Engineer: The target is the pyocin activator protein PrtN: MNPTIDTGFMLALRYRAPVISLETACADFMPHLSIEVARRRAKVQTLPFPVFQADKSQKTTFFVNVSDLAAWLESSREQAAETWMKMHNMKTEK

The starting minibinder is: SDELEDFIYPFAFMAVKDGVSRSTFLLIVRARLRSRGASPGERRRLVRLAARQFDEYLRRLSQ

The two are predicted to dock like this:
Amino acid sequence: MNPTIDTGFMLALRYRAPVISLETACADFMPHLSIEVARRRAKVQTLPFPVFQADKSQKTTFFVNVSDLAAWLESSREQAAETWMKMHNMKTEK
Amino acid sequence: SDELEDFIYPFAFMAVKDGVSRSTFLLIVRARLRSRGASPGERRRLVRLAARQFDEYLRRLSQ
């Protein structure tokens, strides 16, 4: 398999759904947050990825589009990629 | 929770997915923590956390 497989596609295959619960997203990518803290940050929009509610009457039930989670992961990778590529280039000079 | 910690998890996942070595990943983490003002103690703790999370993602993606 190509190591540059699309992040969104990889996550969709992993989750087998285009949408996952906030609990699932945080367990995988923000495991330092308790679900109570994650829900509080969701309400005030301080998570690093967008969240939404399926039903306004369910004020503590949040979901995440897998594509939005993937965009967050890609953004984080881009910030590190320049440094990693420099180090890789330095390591390939023998 | 702490903003210093938030970036570690997406970096670890993407480093494993992209085949970045563990040592290179940890060098990047140290640099990012220093530039974000982490104390030496926080850097040591969070680097250990990053190493554990890298290893966890490696196990998951190697299945």
């Amino acid at each position: 398999m190509n190591p540059t497989i699309d992040t969104g596609f990889m996550l969709a295959l992993r989750y087998r759904a285009p949408v996952i619960s906030l609990e699932t997203a945080c367990a995988d990518f923000m495991p330092h947050l308790s679900i109570e803290v994650a829900r509080r940050r969701a309400k005030v929009q301080t998570l690093p990825f967008p969240v939404f509610q399926a039903d306004k009457s369910q004020k503590t039930t949040f979901f995440v589009n897998v594509s939005d989670l993937a965009a967050w992961l890609e953004s984080s990778r881009e910030q590190a990629a320049e440094t990693w590529m420099k180090m890789h280039n330095m390591k390939t000079e023998k | 929770s702490d903003e210093l910690e938030d970036f570690i998890y997406p970096f670890a996942f993407m480093a494993v997915k992209d085949g970045v070595s563990r040592s290179t990943f940890l060098l990047i983490v140290r640099a990012r923590l220093r530039s974000r003002g982490a104390s030496p103690g926080e850097r040591r703790r969070l680097v250990r956390l990053a190493a554990r999370q890298f290893d966890e993602y490696l196990r998951r993606l190697s299945q």

Analyst: All structures and outcomes here are computed from models of the binding interface, not measured.

Engineer: The first round makes F13M and V20W in the binder. What happens?

Analyst: The variant is predicted to bind worse, so the start is retained. Binder F13 rests against target F29 and L73, while V20 lies in a loop with no consistent partner. The variant cannot be placed reliably on the target. Losing an aromatic ring from that hydrophobic patch may hurt, but so may the bulky tryptophan.

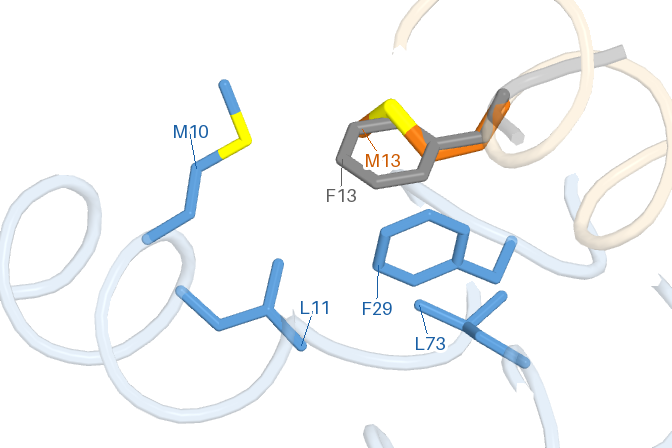
F13M is overlaid on the earlier pose near target M10, L11, F29 and L73, with the old side chain gray, the new one orange and target residues blue. Throughout, dashed lines are the polar contacts of just the one model drawn; the text goes by what most predictions agree on, which may be fewer bonds.

Engineer: What about L27F with R60N?

Analyst: Predicted binding is worse, and neither mutation stays. L27, in the binder's second helix, touches target M87. R60, in its third, forms a salt bridge with target D28, though it also lies near the positive target R14. Asparagine cannot keep that charge pair, but without a trustworthy pose the cause remains open.

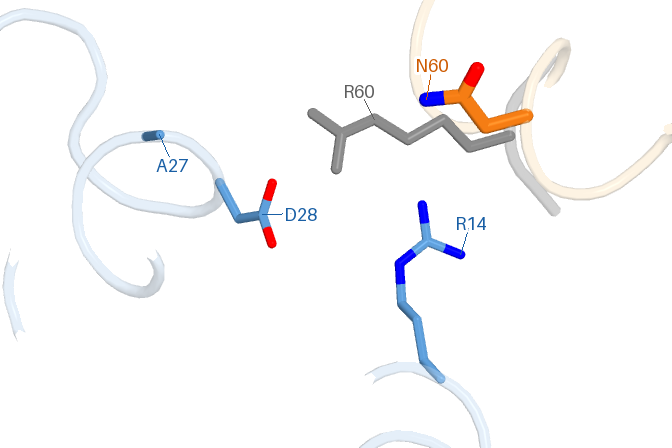
R60N is overlaid on the earlier pose beside target R14, A27 and D28.

Engineer: How does M14R do alone?

Analyst: It is predicted to bind worse and is dropped. M14, in the binder's first helix, nestles against target L73, E74 and R77. No dependable pose emerges for the variant, though a positive charge plausibly fits poorly beside a leucine and another arginine.

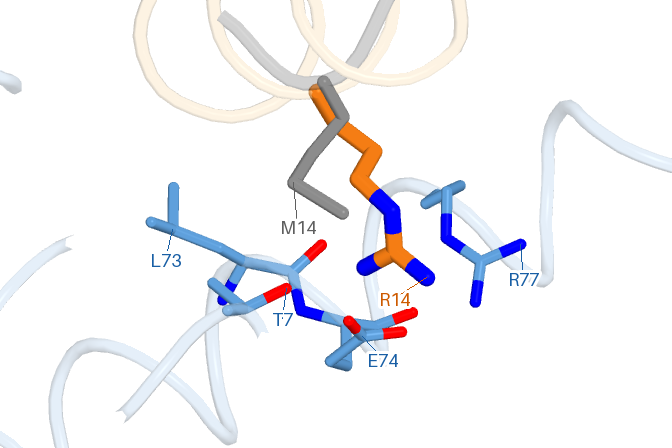
M14R is superimposed on the earlier pose among target T7, L73, E74 and R77.

Engineer: And M14R together with R60Q?

Analyst: This too is expected to bind worse, leaving the start as the best design so far. The pair gives up both the methionine's packing and the charge that pairs with target D28. Where the new side chains would sit is uncertain.

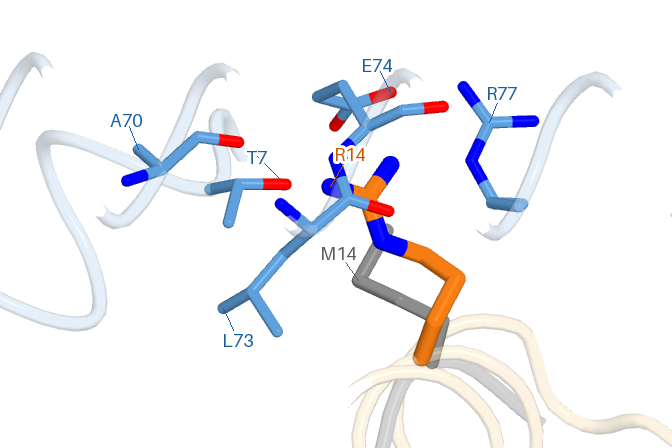
M14R is superimposed on the earlier pose near target T7, A70, L73, E74 and R77.

Engineer: What comes of D6E and K17I?

Analyst: The pair is predicted to bind far better, and both carry forward. Binder E6 keeps the contact with target M30 and the salt bridge to R41, loses the hydrogen bond to H32 and reaches P48. Binder K17 hydrogen-bonds to the target's I5 backbone and touches T7 and M10, whereas I17 lies against I5 and M10. A nonpolar side chain may suit those greasy neighbors, although neither mutation is tested alone here.

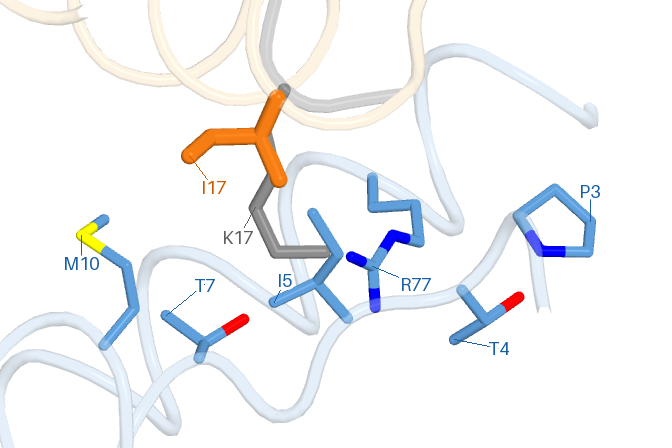
K17I appears with target residues including I5, T7 and M10.

Engineer: On that design, what does S35E do?

Analyst: Predicted binding gets better, making this the best design so far. Serine at this spot in the binder's second helix has no regular partner, while glutamate forms a salt bridge with target K86. That added charge pair is the likely reason.

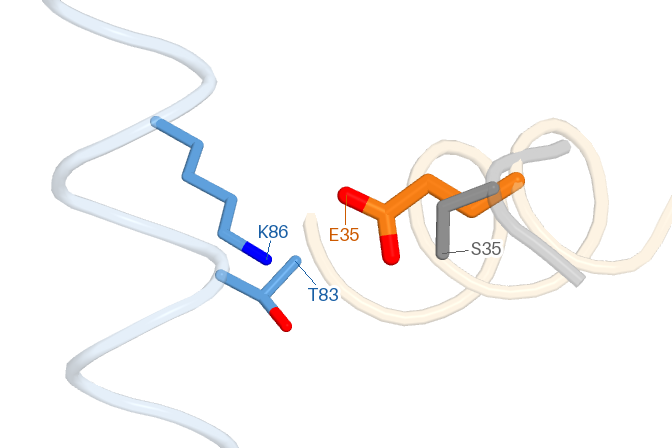
S35E is shown beside target T83 and K86.

Engineer: Next come F11I and F13Y. How do they compare?

Analyst: They are predicted to bind worse, so both phenylalanines stay. Binder I11 still meets target S76 and A80 but loses Q79, and binder Y13 keeps target F29 and L73 but loses L11. Isoleucine's shorter reach, or tyrosine's hydroxyl in a nonpolar patch, could be responsible.

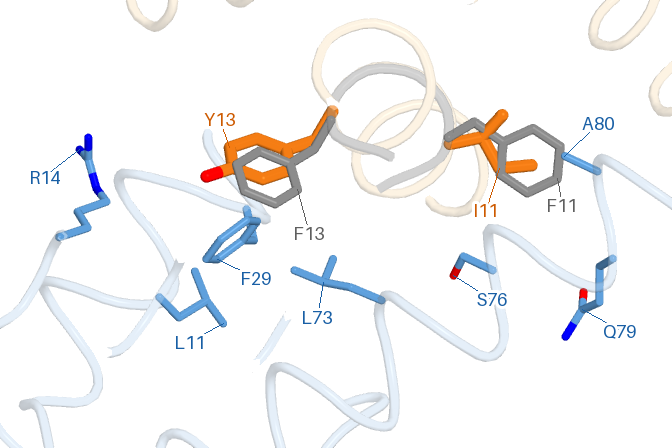
F13Y and F11I appear with target residues including L11, F29, L73, S76, Q79 and A80.

Engineer: Suppose the mutations are F11M and D18Y?

Analyst: Modelled binding is far worse, and both are discarded. Of binder F11's partners, methionine retains only target A80. Binder Y18 still touches target R77 and adds packing and hydrogen bonds with target N2 and I5, but the aspartate's salt bridge to R77 is gone. The new contacts apparently cannot offset what the pair removes.

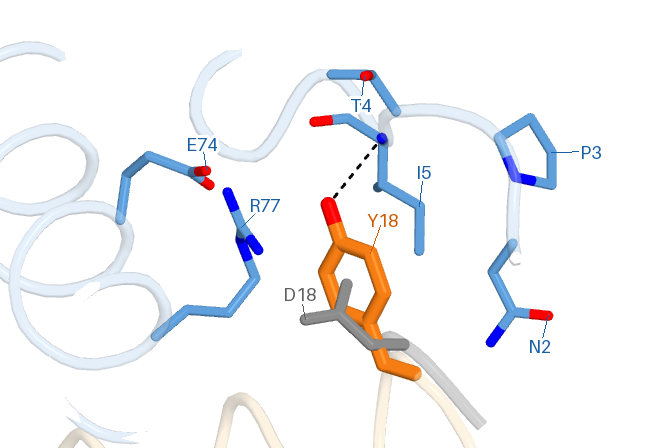
D18Y is shown with target residues including N2, I5 and R77.

Engineer: What does S23E change?

Analyst: Predicted binding stays about the same, and serine is kept. Neither side chain at this position in the binder's second helix makes lasting contact with the target, so the charge presumably has nothing to act on.

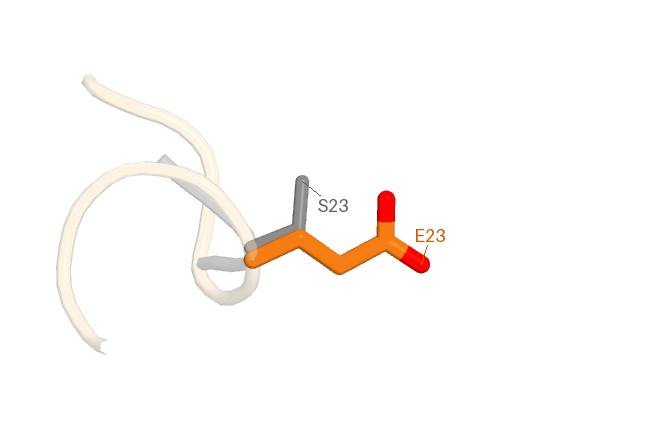
S23E is shown with no target residue near enough to draw.

Engineer: How about E35R with L61F?

Analyst: That variant is predicted to bind worse and is set aside. Binder R35 touches target K86, but a salt bridge has become a meeting of like charges. In the third helix, binder L61 only grazes target M10, while F61 leans on target M10 and R14 and makes a backbone hydrogen bond to the latter. The charge reversal may outweigh that extra packing.

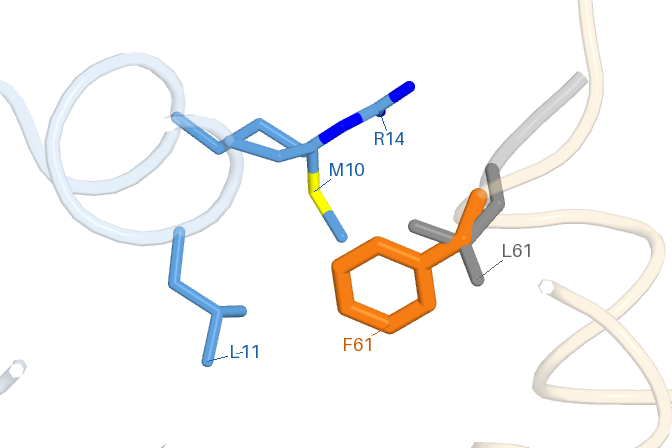
L61F is drawn beside target M10, L11 and R14.

Engineer: And F13I with I17M?

Analyst: The prediction is far worse binding, so neither is adopted. In the best design so far, binder F13 sits against target L11, F29 and L73, and binder I17 against target I5. The variant has no reliable placement. Every replacement of F13 up to here fares poorly, suggesting that its ring matters, though each comes with a second mutation.

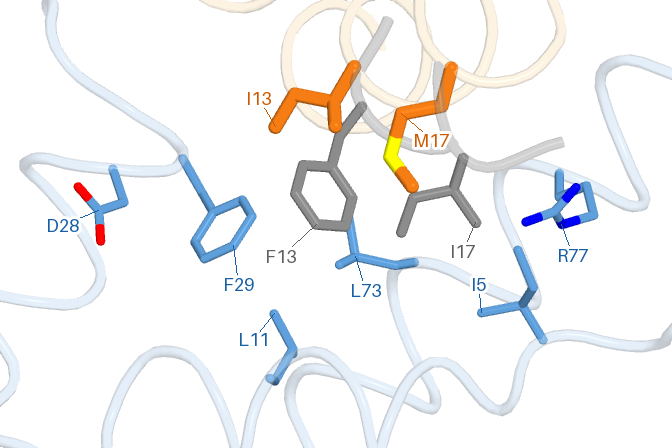
F13I and I17M appear with target residues including I5, L11, F29 and L73.

Engineer: What happens with E6D and V47T?

Analyst: Together they are predicted to bind better, giving a new best design so far. Binder position 6 returns to aspartate. In this comparison both acids touch target M30, hydrogen-bond to H32 and pair with R41, and only glutamate also packs against H32. Position 47, in the binder's third helix, has no stable target partner before or after. The contacts don't explain the gain.

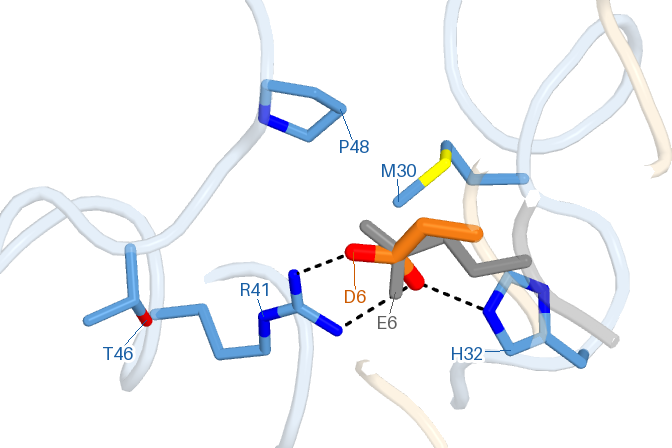
E6D is shown among target M30, H32, R41, T46 and P48.

Engineer: From there, how do D18Y and I28K fare?

Analyst: They are expected to bind far worse and are left behind. Binder D18 pairs with target R77, and I28, in the second helix, fits against target A80, T83 and W84. The variant's pose is unresolved, but removing a salt bridge and putting a charge on a largely hydrophobic surface could each be costly.

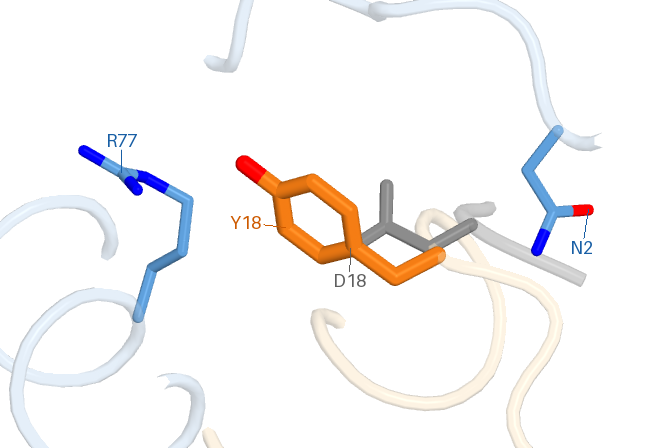
D18Y is drawn near target N2 and R77.

Engineer: What about D6V by itself?

Analyst: Computed binding is far worse, so aspartate stays. Valine preserves the contact with target M30 but loses both the hydrogen bond to H32 and the salt bridge to R41. As the only mutation, it points to those polar interactions as this position's main contribution.

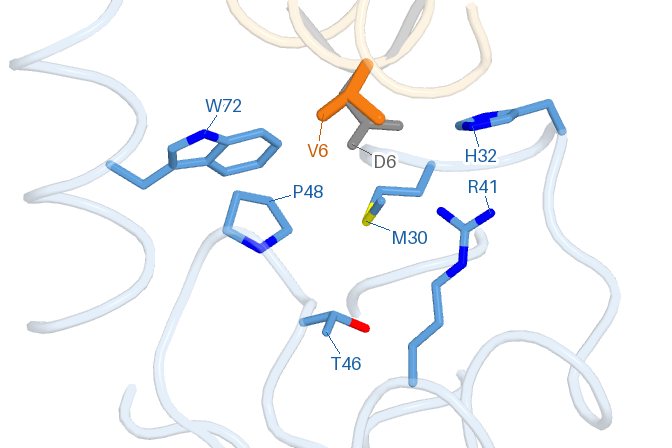
D6V appears with target residues including M30, H32 and R41.

Engineer: How does a round with D2N and A31E turn out?

Analyst: The result is worse predicted binding, and neither is kept. Binder D2 has a salt bridge to target R41, a backbone hydrogen bond with H32 and a contact with L33, and asparagine holds none of them. Binder A31 touches target M87, and glutamate there adds T83. Binder F11 also loses packing against target S76 and Q79, while gaining a backbone hydrogen bond to S76. The missing acid is a plausible cause, though not an isolated one.

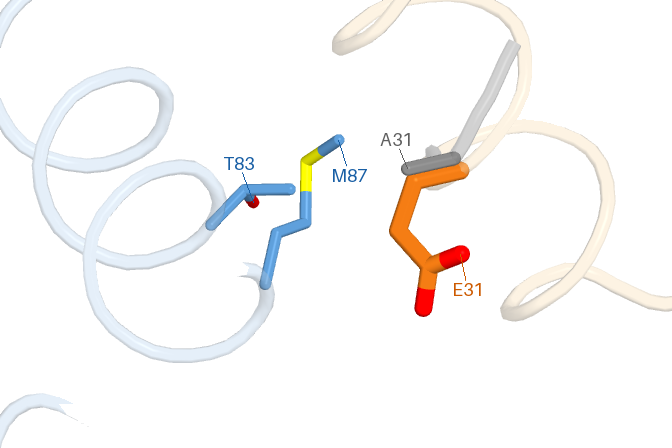
A31E is shown next to target T83 and M87.

Engineer: And I17L with E35D?

Analyst: Binding is predicted to be essentially unchanged, so I17 and E35 remain. Binder L17 touches target I5 but not M10, and binder D35 still pairs with target K86. Both mutations preserve the side chain's character, which may be why they are tolerated.

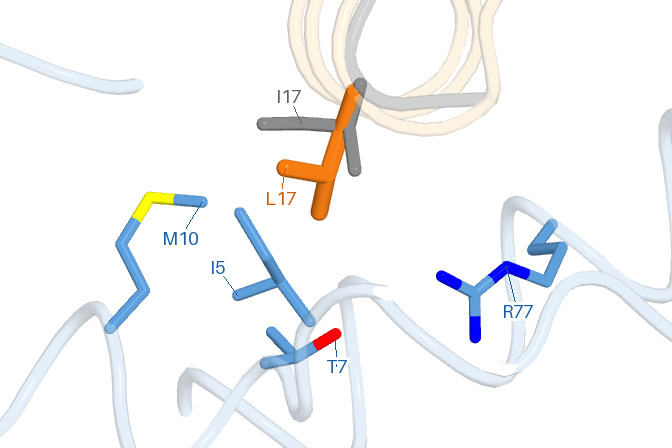
I17L is drawn with target I5, T7, M10 and R77.

Engineer: What do F11I and M14F give?

Analyst: This pair is predicted to bind far worse and is rejected. Binder I11 again loses target Q79. Binder F14 keeps target L73 and R77 and adds T7, but the neighboring binder F13 loses its contact with L73. The rigid ring may disturb packing that flexible methionine allows, though its effect is entangled with F11I.

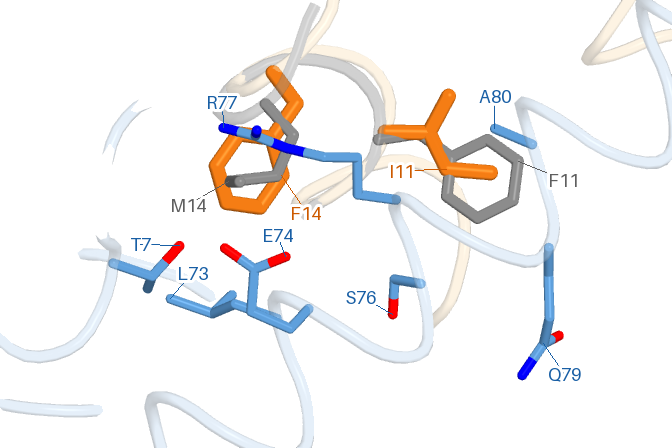
M14F and F11I appear with target residues including T7, L73, R77, Q79 and A80.

Engineer: Which design is best overall?

Analyst: The one carrying K17I, S35E and V47T, which is predicted to bind far better than the start: SDELEDFIYPFAFMAVIDGVSRSTFLLIVRARLRERGASPGERRRLTRLAARQFDEYLRRLSQ

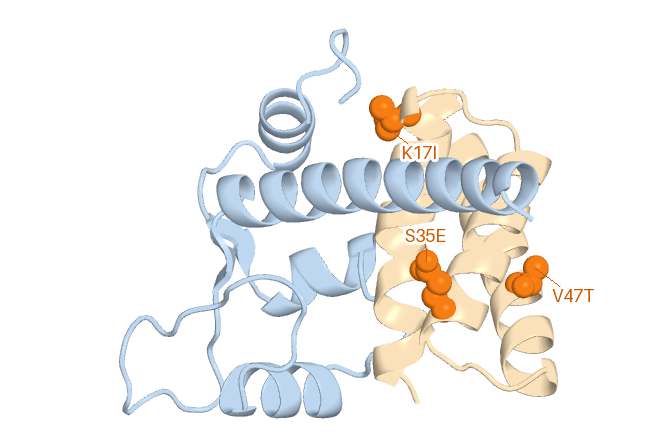
The whole final complex is shown with the target pale blue, the binder pale orange and side chains that differ from the start as orange spheres.

Engineer: So what does this target want from a binder?

Analyst: The predictions favor nonpolar packing supported by well-placed acids. On the binder's first helix, that means phenylalanine at 11 against target S76, Q79 and A80, phenylalanine at 13 against target F29 and L73, methionine at 14 against target L73 and R77, and an aliphatic side chain at 17 beside target I5. On the second, binder I28 covers target A80, T83 and W84.

They also favor binder acids at 2 and 6 for target R41, at 18 for target R77 and at 35 for target K86, with binder R60 facing target D28. Single mutations support positions 6, 14 and 35, while the other preferences are inferred from pairs. The models disfavor neutralizing or reversing these charges, replacing either phenylalanine, and putting positive side chains at 14 or 28. Extra contacts are no assurance of better predicted binding when a salt bridge or existing packing is lost along the way.